The target is a four helix bundle protein from Bacteroidota.

Target sequence: MDFNQLFRDRTKNFSISIIKSLSSLPYSDALSIIRKQIIRSSTSVAANYRAVARARSEKERFAKICIVVEEIDETQLWLEIIEELGYLSPENILNLKSECEELVKVMTTYKFKLSQNKTE

Starting nanobody, numbered sequentially along the chain: EVQLVESGGGLVQPGGSLRLSCAASGFTISSAYMSWVRQAPGKGLEWIGRISIGGFTAYNPSLKSLVTISRDNSKNTLYLQMNSLRAEDTATYYCAKDKGFIFFLVDPLDFLDYWGQGTTVTVSS

This is the structural model for those sequences.
Amino acid sequence: MDFNQLFRDRTKNFSISIIKSLSSLPYSDALSIIRKQIIRSSTSVAANYRAVARARSEKERFAKICIVVEEIDETQLWLEIIEELGYLSPENILNLKSECEELVKVMTTYKFKLSQNKTE
Amino acid sequence: EVQLVESGGGLVQPGGSLRLSCAASGFTISSAYMSWVRQAPGKGLEWIGRISIGGFTAYNPSLKSLVTISRDNSKNTLYLQMNSLRAEDTATYYCAKDKGFIFFLVDPLDFLDYWGQGTTVTVSS
């Protein structure tokens, strides 16, 4: 199975779901800031994972996966903040958090596996 | 008791479309990860894709353009839409209850707990 293509699609779809969930919400100063931050971090996950999938060296691949892990972890923070502030319905926020948590675990595992190859 | 019953299989001509259903009982389908798997005659199992609790889909990249997974929570039913069918899509199609999480370099089939009996799709002129 082509796992690189699977996760290119999955990270893109996750970022789109975040944009759709937040785009219809009414304006507030706080939400405007949080919305910009989570859209930036989630789309950055998708963009940098594409770079992981196309890396031409193990050193390049590791550098890019580190960025992916940082950005998905930041996206998780923003979802926690959105939940505590009540901007999304409980069902919608739990759905987004569930996918985000799975992506955190997957990308962290991938980073760990790549770090074991880096000693060369 | 968890039960999964697939339906909607049959004979279809090449280029045709088909929608398979999977009626779930014994659990709420929206509280579980659900997968579709197929097995062509004389071949191994091939994971098609899954839908998460949150409604996020992930697909086997080799099949992504041919299939769409959806669910109807009010009917407790999972669906597989297949388009532009070819002879090589002839298989028995199964739905399965999924433990969740697809780890990198891990076979998704290892995460499937409960399986239906399957429904057969034959693509032939």

No affinity measurements stand behind what follows; the structures and outcomes are all computed predictions.

## Mutant 1: Phe101 and Phe111

This mutant changed phenylalanine 101 to proline and phenylalanine 111 to valine, both in the binder's CDR3. Phe101 had rested against target Glu102 and Lys105, while Phe111 had no persistent target contact. Predicted association was favored over the starting design, and this became the template for further mutations.

Pro101 kept only the Glu102 contact, but binder Phe103 now reached target Val106, and binder Leu105 reached target Phe3. The loop may have settled differently, though neither mutation could be credited alone.

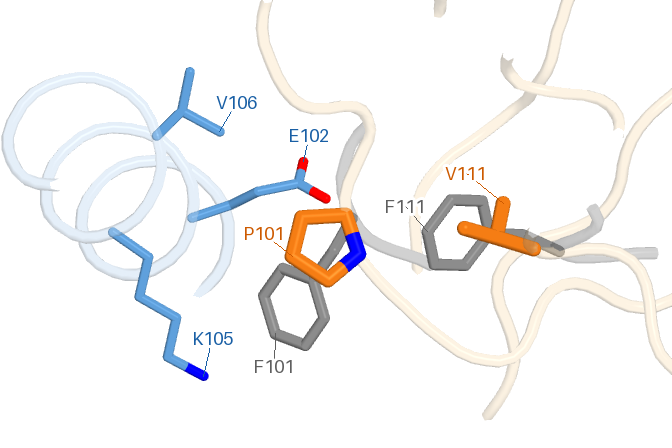
Phenylalanine 101 to proline and phenylalanine 111 to valine, with old side chains gray, new ones orange, and target Glu102, Lys105 and Val106 blue. Each close-up shows one of several predicted models, with close polar atoms joined by dashes; the discussion ignores those that don't recur across predictions.

## Mutant 2: Pro101

Changing proline 101 to arginine replaced the ring lying against target Glu102. The mutation was predicted to weaken binding greatly, so proline stayed.

No reliable pose emerged. Arginine beside a glutamate looked attractive on paper, but its long, charged side chain may have been hard to accommodate with target Lys105 also nearby.

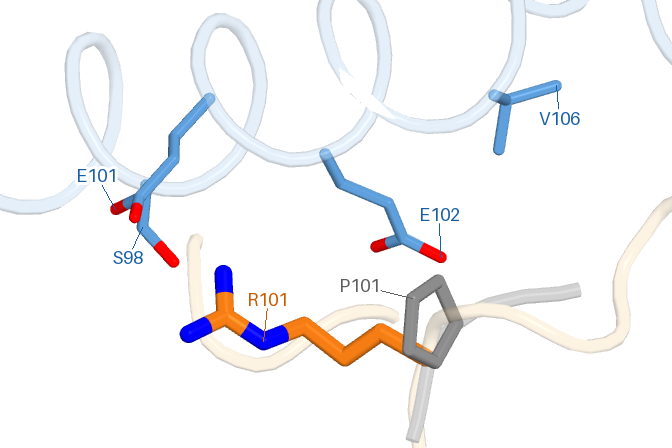
Proline 101 to arginine, with target Ser98, Glu101, Glu102 and Val106.

## Mutant 3: Pro101 and Phe103

Here proline 101 went back to phenylalanine, and phenylalanine 103 to isoleucine. Pro101 had touched target Glu102, and Phe103 had covered target Val106 and Thr109. The pair registered as a large predicted regression from the template and was dropped.

The binder could not be placed with confidence. Isoleucine may have covered the target helix less well than a flat ring, but the two effects could not be separated.

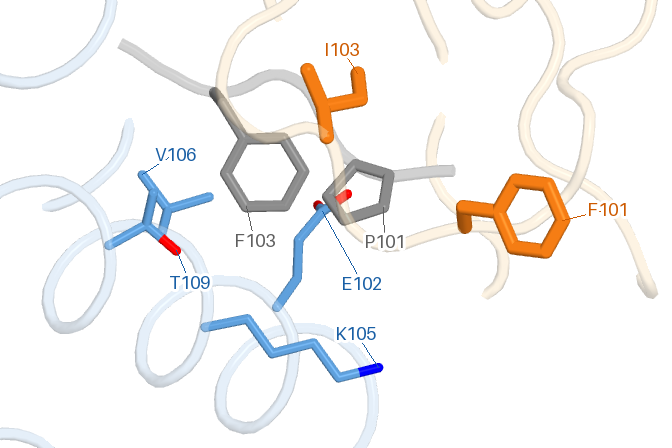
Proline 101 to phenylalanine and phenylalanine 103 to isoleucine, laid onto the template's pose beside target Glu102, Lys105, Val106 and Thr109.

## Mutant 4: Tyr33 and Ile102

Tyrosine 33 to arginine in CDR1 came with isoleucine 102 to tyrosine in CDR3. Tyr33 had leaned on target Glu102, while Ile102 only grazed target Phe7, Arg10, Glu102 and Val106. Following these mutations, the complex showed severely impaired binding in the prediction, and neither was kept.

There was no trustworthy pose to inspect. Crowding at binder position 102 was plausible, as was repulsion from adding a positive charge where binder Arg50 already lay near target Arg10.

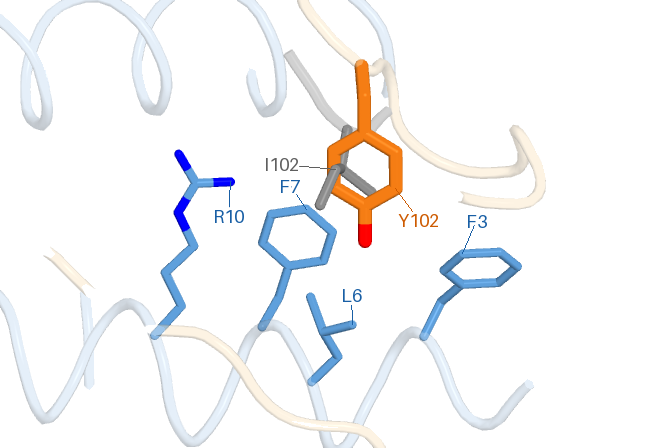
Isoleucine 102 to tyrosine, with target Phe3, Leu6, Phe7 and Arg10.

## Mutant 5: Pro108

Proline 108 to glutamate altered a CDR3 residue that sat against target Met1. For this binder, predicted association was strongly disfavored relative to the template.

The model gave no dependable arrangement. Glutamate probably made a poor partner for the methionine side chain, and removing proline may also have loosened the loop.

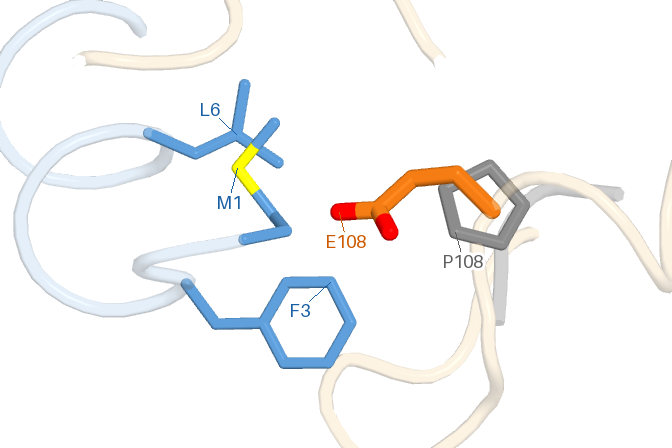
Proline 108 to glutamate, with target Met1, Phe3 and Leu6.

## Mutant 6: Leu105

Leucine 105 to glycine removed a CDR3 side chain that had packed against target Phe3. The computation predicted much stronger binding, and this mutant became the template.

Gly105 only brushed Phe3, so the contacts did not explain the gain. Glycine permits backbone angles that other residues disfavor, and it may have relieved strain in the loop.

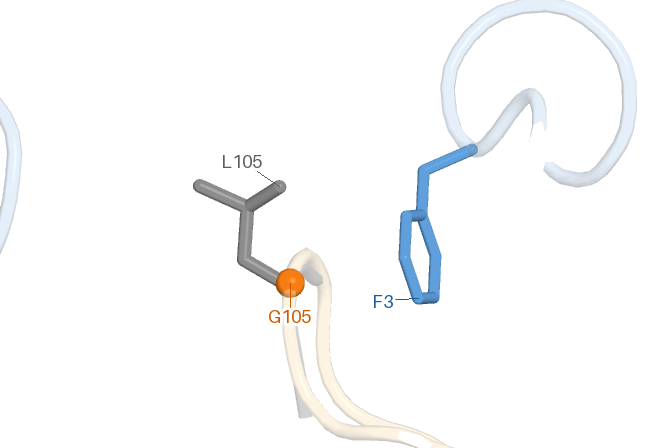
Leucine 105 to glycine, beside target Phe3.

## Mutant 7: Phe104

Next door, phenylalanine 104 to glycine removed a ring nestled among target Phe3, Asn4, Phe7 and Tyr110. The result was a large predicted step back from the template.

No convincing pose remained. The ring had bridged aromatic residues from both ends of the target chain, and glycine presumably left that hydrophobic patch uncovered.

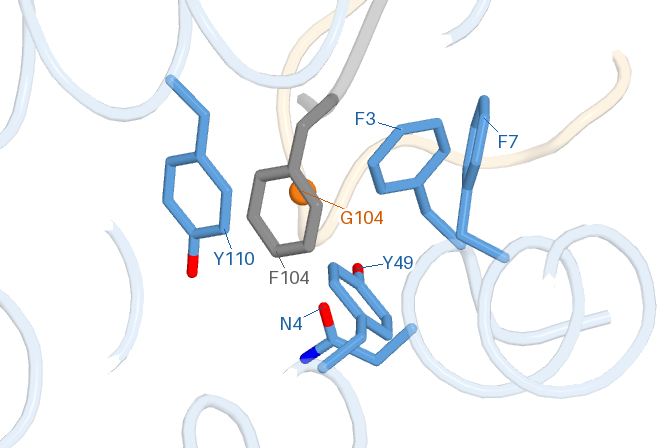
Phenylalanine 104 to glycine, with target Phe3, Asn4, Phe7, Tyr49 and Tyr110.

## Mutant 8: Phe104

Phenylalanine 104 to proline put a small, saturated ring in place of the one touching target Phe3, Asn4, Phe7 and Tyr110. After this mutation, modelled binding was badly impaired, and the template stood.

Pro104 held Phe7 and Tyr110 but lost Phe3 and Asn4. Binder Pro108 picked up Phe3, while framework Pro61 and Lys64 lost their packing against target Leu6 and Asp9, respectively. Proline seemed too short to span the patch, and the binder may have shifted in response.

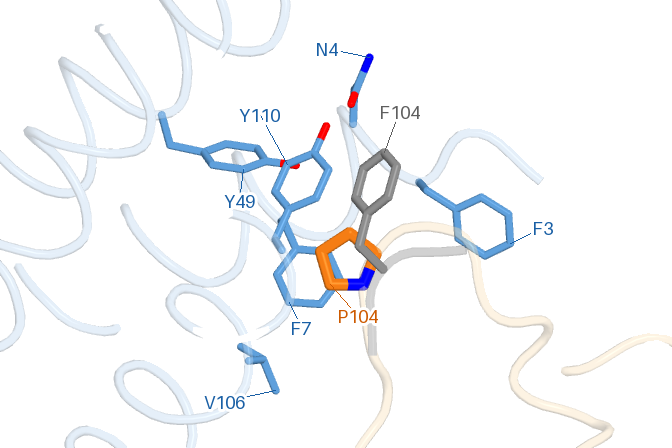
Phenylalanine 104 to proline, with target Phe3, Asn4, Phe7 and Tyr110.

## Mutant 9: Ile102

Isoleucine 102 to phenylalanine enlarged a binder residue that lightly touched target Phe3, Leu6, Phe7, Arg10 and Val106. Computed association was heavily disfavored relative to the template, so isoleucine stayed.

Phe102 did pack against Phe3, Leu6 and Phe7, so closer contact alone was a poor guide. The ring may have crowded a patch that binder Phe104 already used, which would also fit the tyrosine in mutant 4.

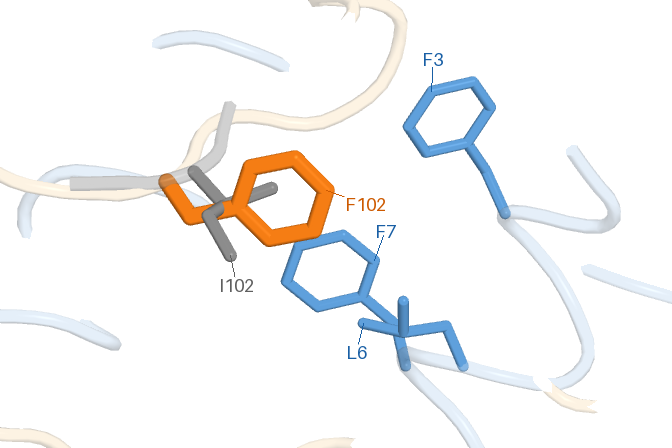
Isoleucine 102 to phenylalanine, with target Phe3, Leu6 and Phe7.

## Mutant 10: Asp98

Aspartate 98 to glycine, at the base of CDR3, removed a side chain with no lasting target contact. It was predicted to strengthen binding and was carried into the template.

Gly98 made no stable contact either, although framework Pro61 gained packing against target Met1. Any benefit was probably indirect, perhaps through the way the loop emerged from the framework.

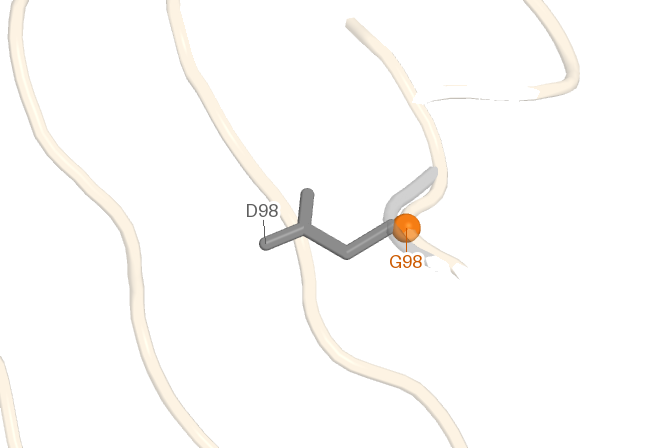
Aspartate 98 to glycine, with no target residue close enough to be drawn.

## Mutant 11: Pro101

Proline 101 to tyrosine returned an aromatic ring to the position touching target Glu102. The prediction amounted to no real change from the template, which kept its proline.

Tyr101 lay against target Glu102, Lys105 and Val106, and its wider contact may have offset the loss of proline's rigidity. Proline was evidently not essential in this template, and bulk alone seemed unlikely to explain the arginine result.

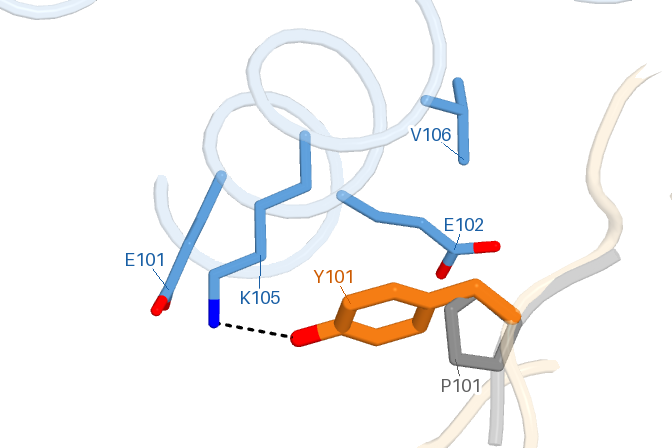
Proline 101 to tyrosine, with target Glu101, Glu102, Lys105 and Val106.

## Mutant 12: Phe103

Phenylalanine 103 to serine put a small polar group in place of the ring covering target Val106 and Thr109. With this mutation, the complex showed much poorer predicted binding.

Ser103 merely skimmed target Phe3, Phe7 and Val106. The methyl groups of valine and threonine offered a nonpolar surface that probably needed a broad hydrophobic partner.

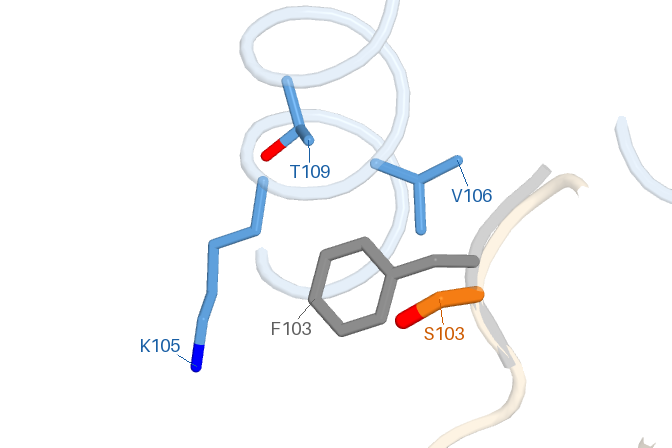
Phenylalanine 103 to serine, with target Lys105, Val106 and Thr109.

## Mutant 13: Phe56 and Phe104

Phenylalanine 56 to aspartate in CDR2 was combined with phenylalanine 104 to lysine. Phe56 had contacted target Phe14, Ser17, Leu96 and Glu99, and Phe104 the patch around target Phe7. For the binder carrying both, predicted association fell far below the template's.

The pose was unresolved. Both mutations put charge into largely nonpolar sites, and Asp56 may also have been repelled by Glu99. Either could have been responsible.

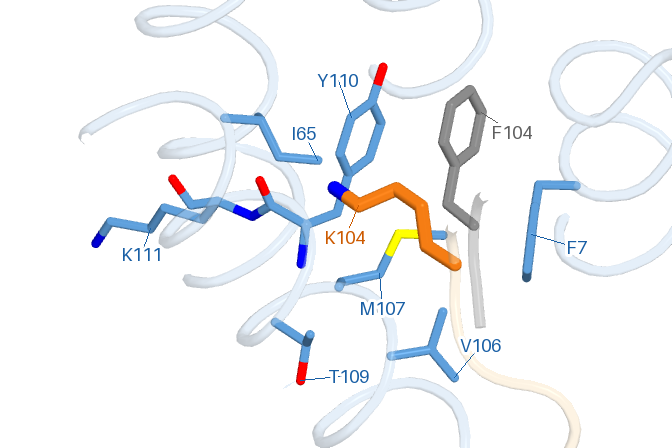
Phenylalanine 104 to lysine, laid onto the template's pose near target Phe7, Val106, Thr109 and Tyr110.

## Mutant 14: Phe103 and Phe104

This mutant changed phenylalanine 103 to tyrosine and phenylalanine 104 to threonine. The former had touched target Val106 and Thr109, the latter target Phe3, Asn4, Phe7 and Tyr110. Together they were predicted to weaken binding and were not kept.

Tyr103 preserved both contacts. Thr104 packed only against Tyr110 and made a backbone hydrogen bond to target Lys113. Lost aromatic packing at 104 was the likelier cause, though it was not isolated.

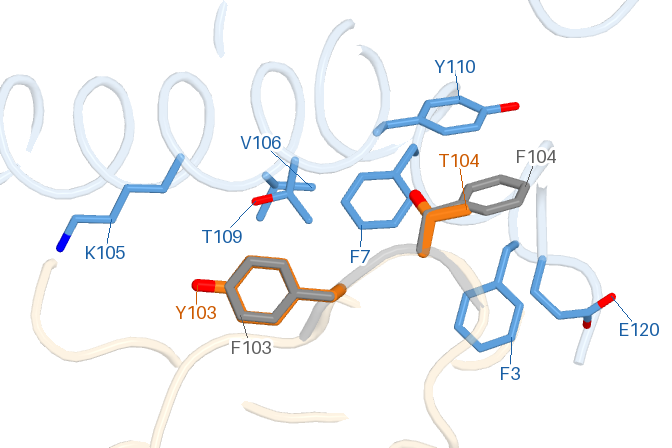
Phenylalanine 103 to tyrosine and phenylalanine 104 to threonine, with target Phe3, Phe7, Val106, Thr109 and Tyr110.

## Mutant 15: Phe56 and Asp107

Phenylalanine 56 to serine came with aspartate 107 to leucine in CDR3. Phe56 had sat among target Phe14, Ser17, Leu96 and Glu99, whereas Asp107 scarcely reached target Phe3. The computed outcome was a steep regression from the template.

No pose could be assigned reliably. Serine probably left the Phe56 site unfilled, though Leu107 might equally have disturbed CDR3.

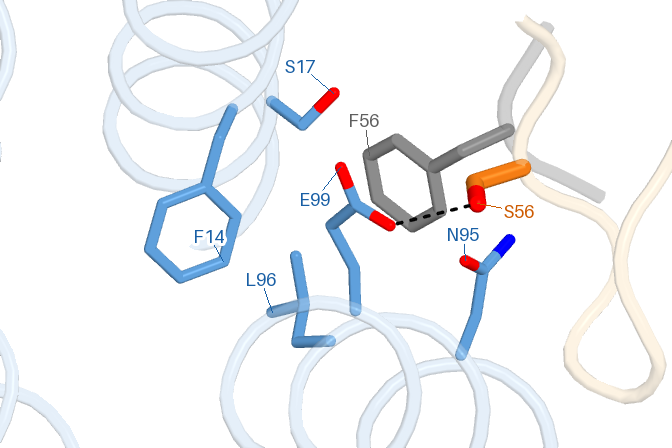
Phenylalanine 56 to serine, with target Phe14, Ser17, Asn95, Leu96 and Glu99.

## Mutant 16: Phe56 and Phe103

Phenylalanine 56 to arginine was paired with phenylalanine 103 to tyrosine. The first ring had occupied the site around target Phe14 and Leu96, and the second had covered target Val106 and Thr109. Following these changes, modelled binding was sharply impaired.

Arg56 hydrogen-bonded to target Ser17 and Asn95 and lay along Asn95 and Glu99, but left Phe14 and Leu96. Binder Pro61 also lost target Asp2. Since Tyr103 kept its contacts, the likelier reading was that polar bonds failed to repay the lost hydrophobic burial at 56.

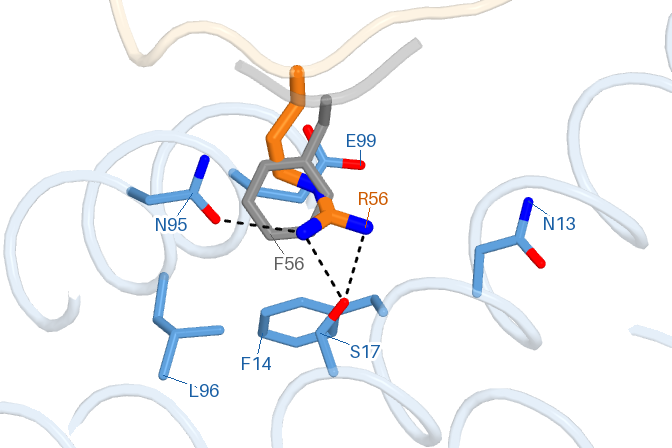
Phenylalanine 56 to arginine, with target Phe14, Ser17, Asn95, Leu96 and Glu99.

## Mutant 17: Tyr33

Tyrosine 33 to threonine shortened a CDR1 residue that both packed against and hydrogen-bonded to target Glu102. Predicted association was on par with the template, which retained tyrosine.

Thr33 hardly reached Glu102, but binder Arg50 gained a salt bridge to target Glu99, which may have compensated.

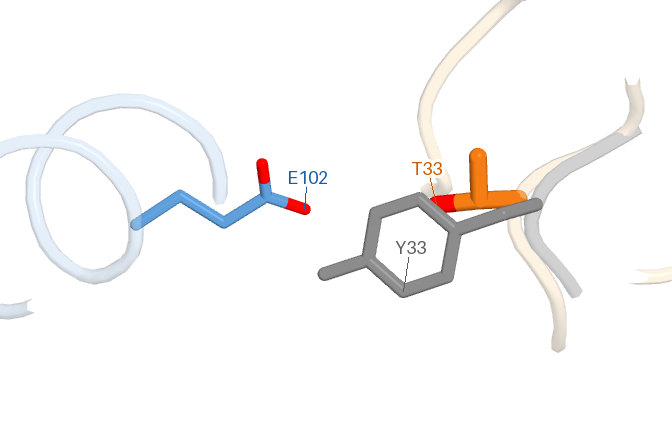
Tyrosine 33 to threonine, beside target Glu102.

## Mutant 18: Phe104

Phenylalanine 104 to proline recurred, now in the template carrying Gly98, where the ring still touched target Phe3, Asn4, Phe7 and Tyr110. It was again predicted to weaken binding greatly.

Pro104 kept only Phe7 and Tyr110. Binder Ile102 gained packing against Phe7, and Pro108 against Phe3, but these neighbors apparently could not replace one ring spanning the patch.

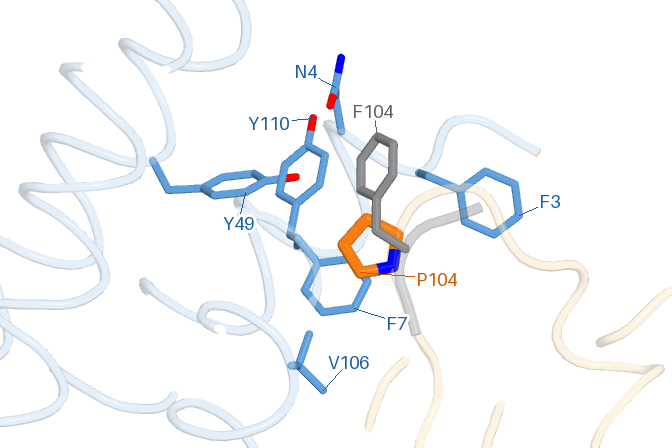
Phenylalanine 104 to proline, with target Phe3, Asn4, Phe7, Tyr49, Val106 and Tyr110.

## What the predictions favored

The best design was mutant 10, predicted to bind far better than the start. It carried aspartate 98 to glycine, phenylalanine 101 to proline, leucine 105 to glycine and phenylalanine 111 to valine.

Final sequence: EVQLVESGGGLVQPGGSLRLSCAASGFTISSAYMSWVRQAPGKGLEWIGRISIGGFTAYNPSLKSLVTISRDNSKNTLYLQMNSLRAEDTATYYCAKGKGPIFFGVDPLDVLDYWGQGTTVTVSS

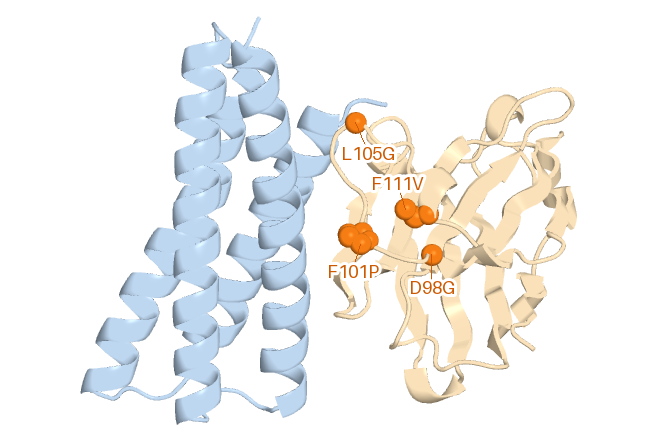
The whole final complex, with the target pale blue, the binder pale orange and side chains that differ from the start as orange spheres.

The predictions favored three aromatic anchors on the binder: Phe104 among target Phe3, Phe7 and Tyr110, Phe103 over target Val106 and Thr109, and Phe56 against target Phe14 and Leu96. Single mutations supported the first two, whereas Phe56 was only ever changed alongside another residue.

Around them, binder Pro108 and framework Trp47, Asn60 and Pro61 held the target's N-terminal end. Binder Arg50 and Lys64 formed salt bridges with target Glu102 and Asp9, respectively. Of these supporting residues, only Pro108 was tested.

Elsewhere on the binder, the predictions preferred glycine at 98 and 105 and isoleucine at 102, and accepted proline or tyrosine at 101 and tyrosine or threonine at 33. They argued against small or charged residues at the anchors, an aromatic ring at 102, arginine at 101 and glutamate at 108.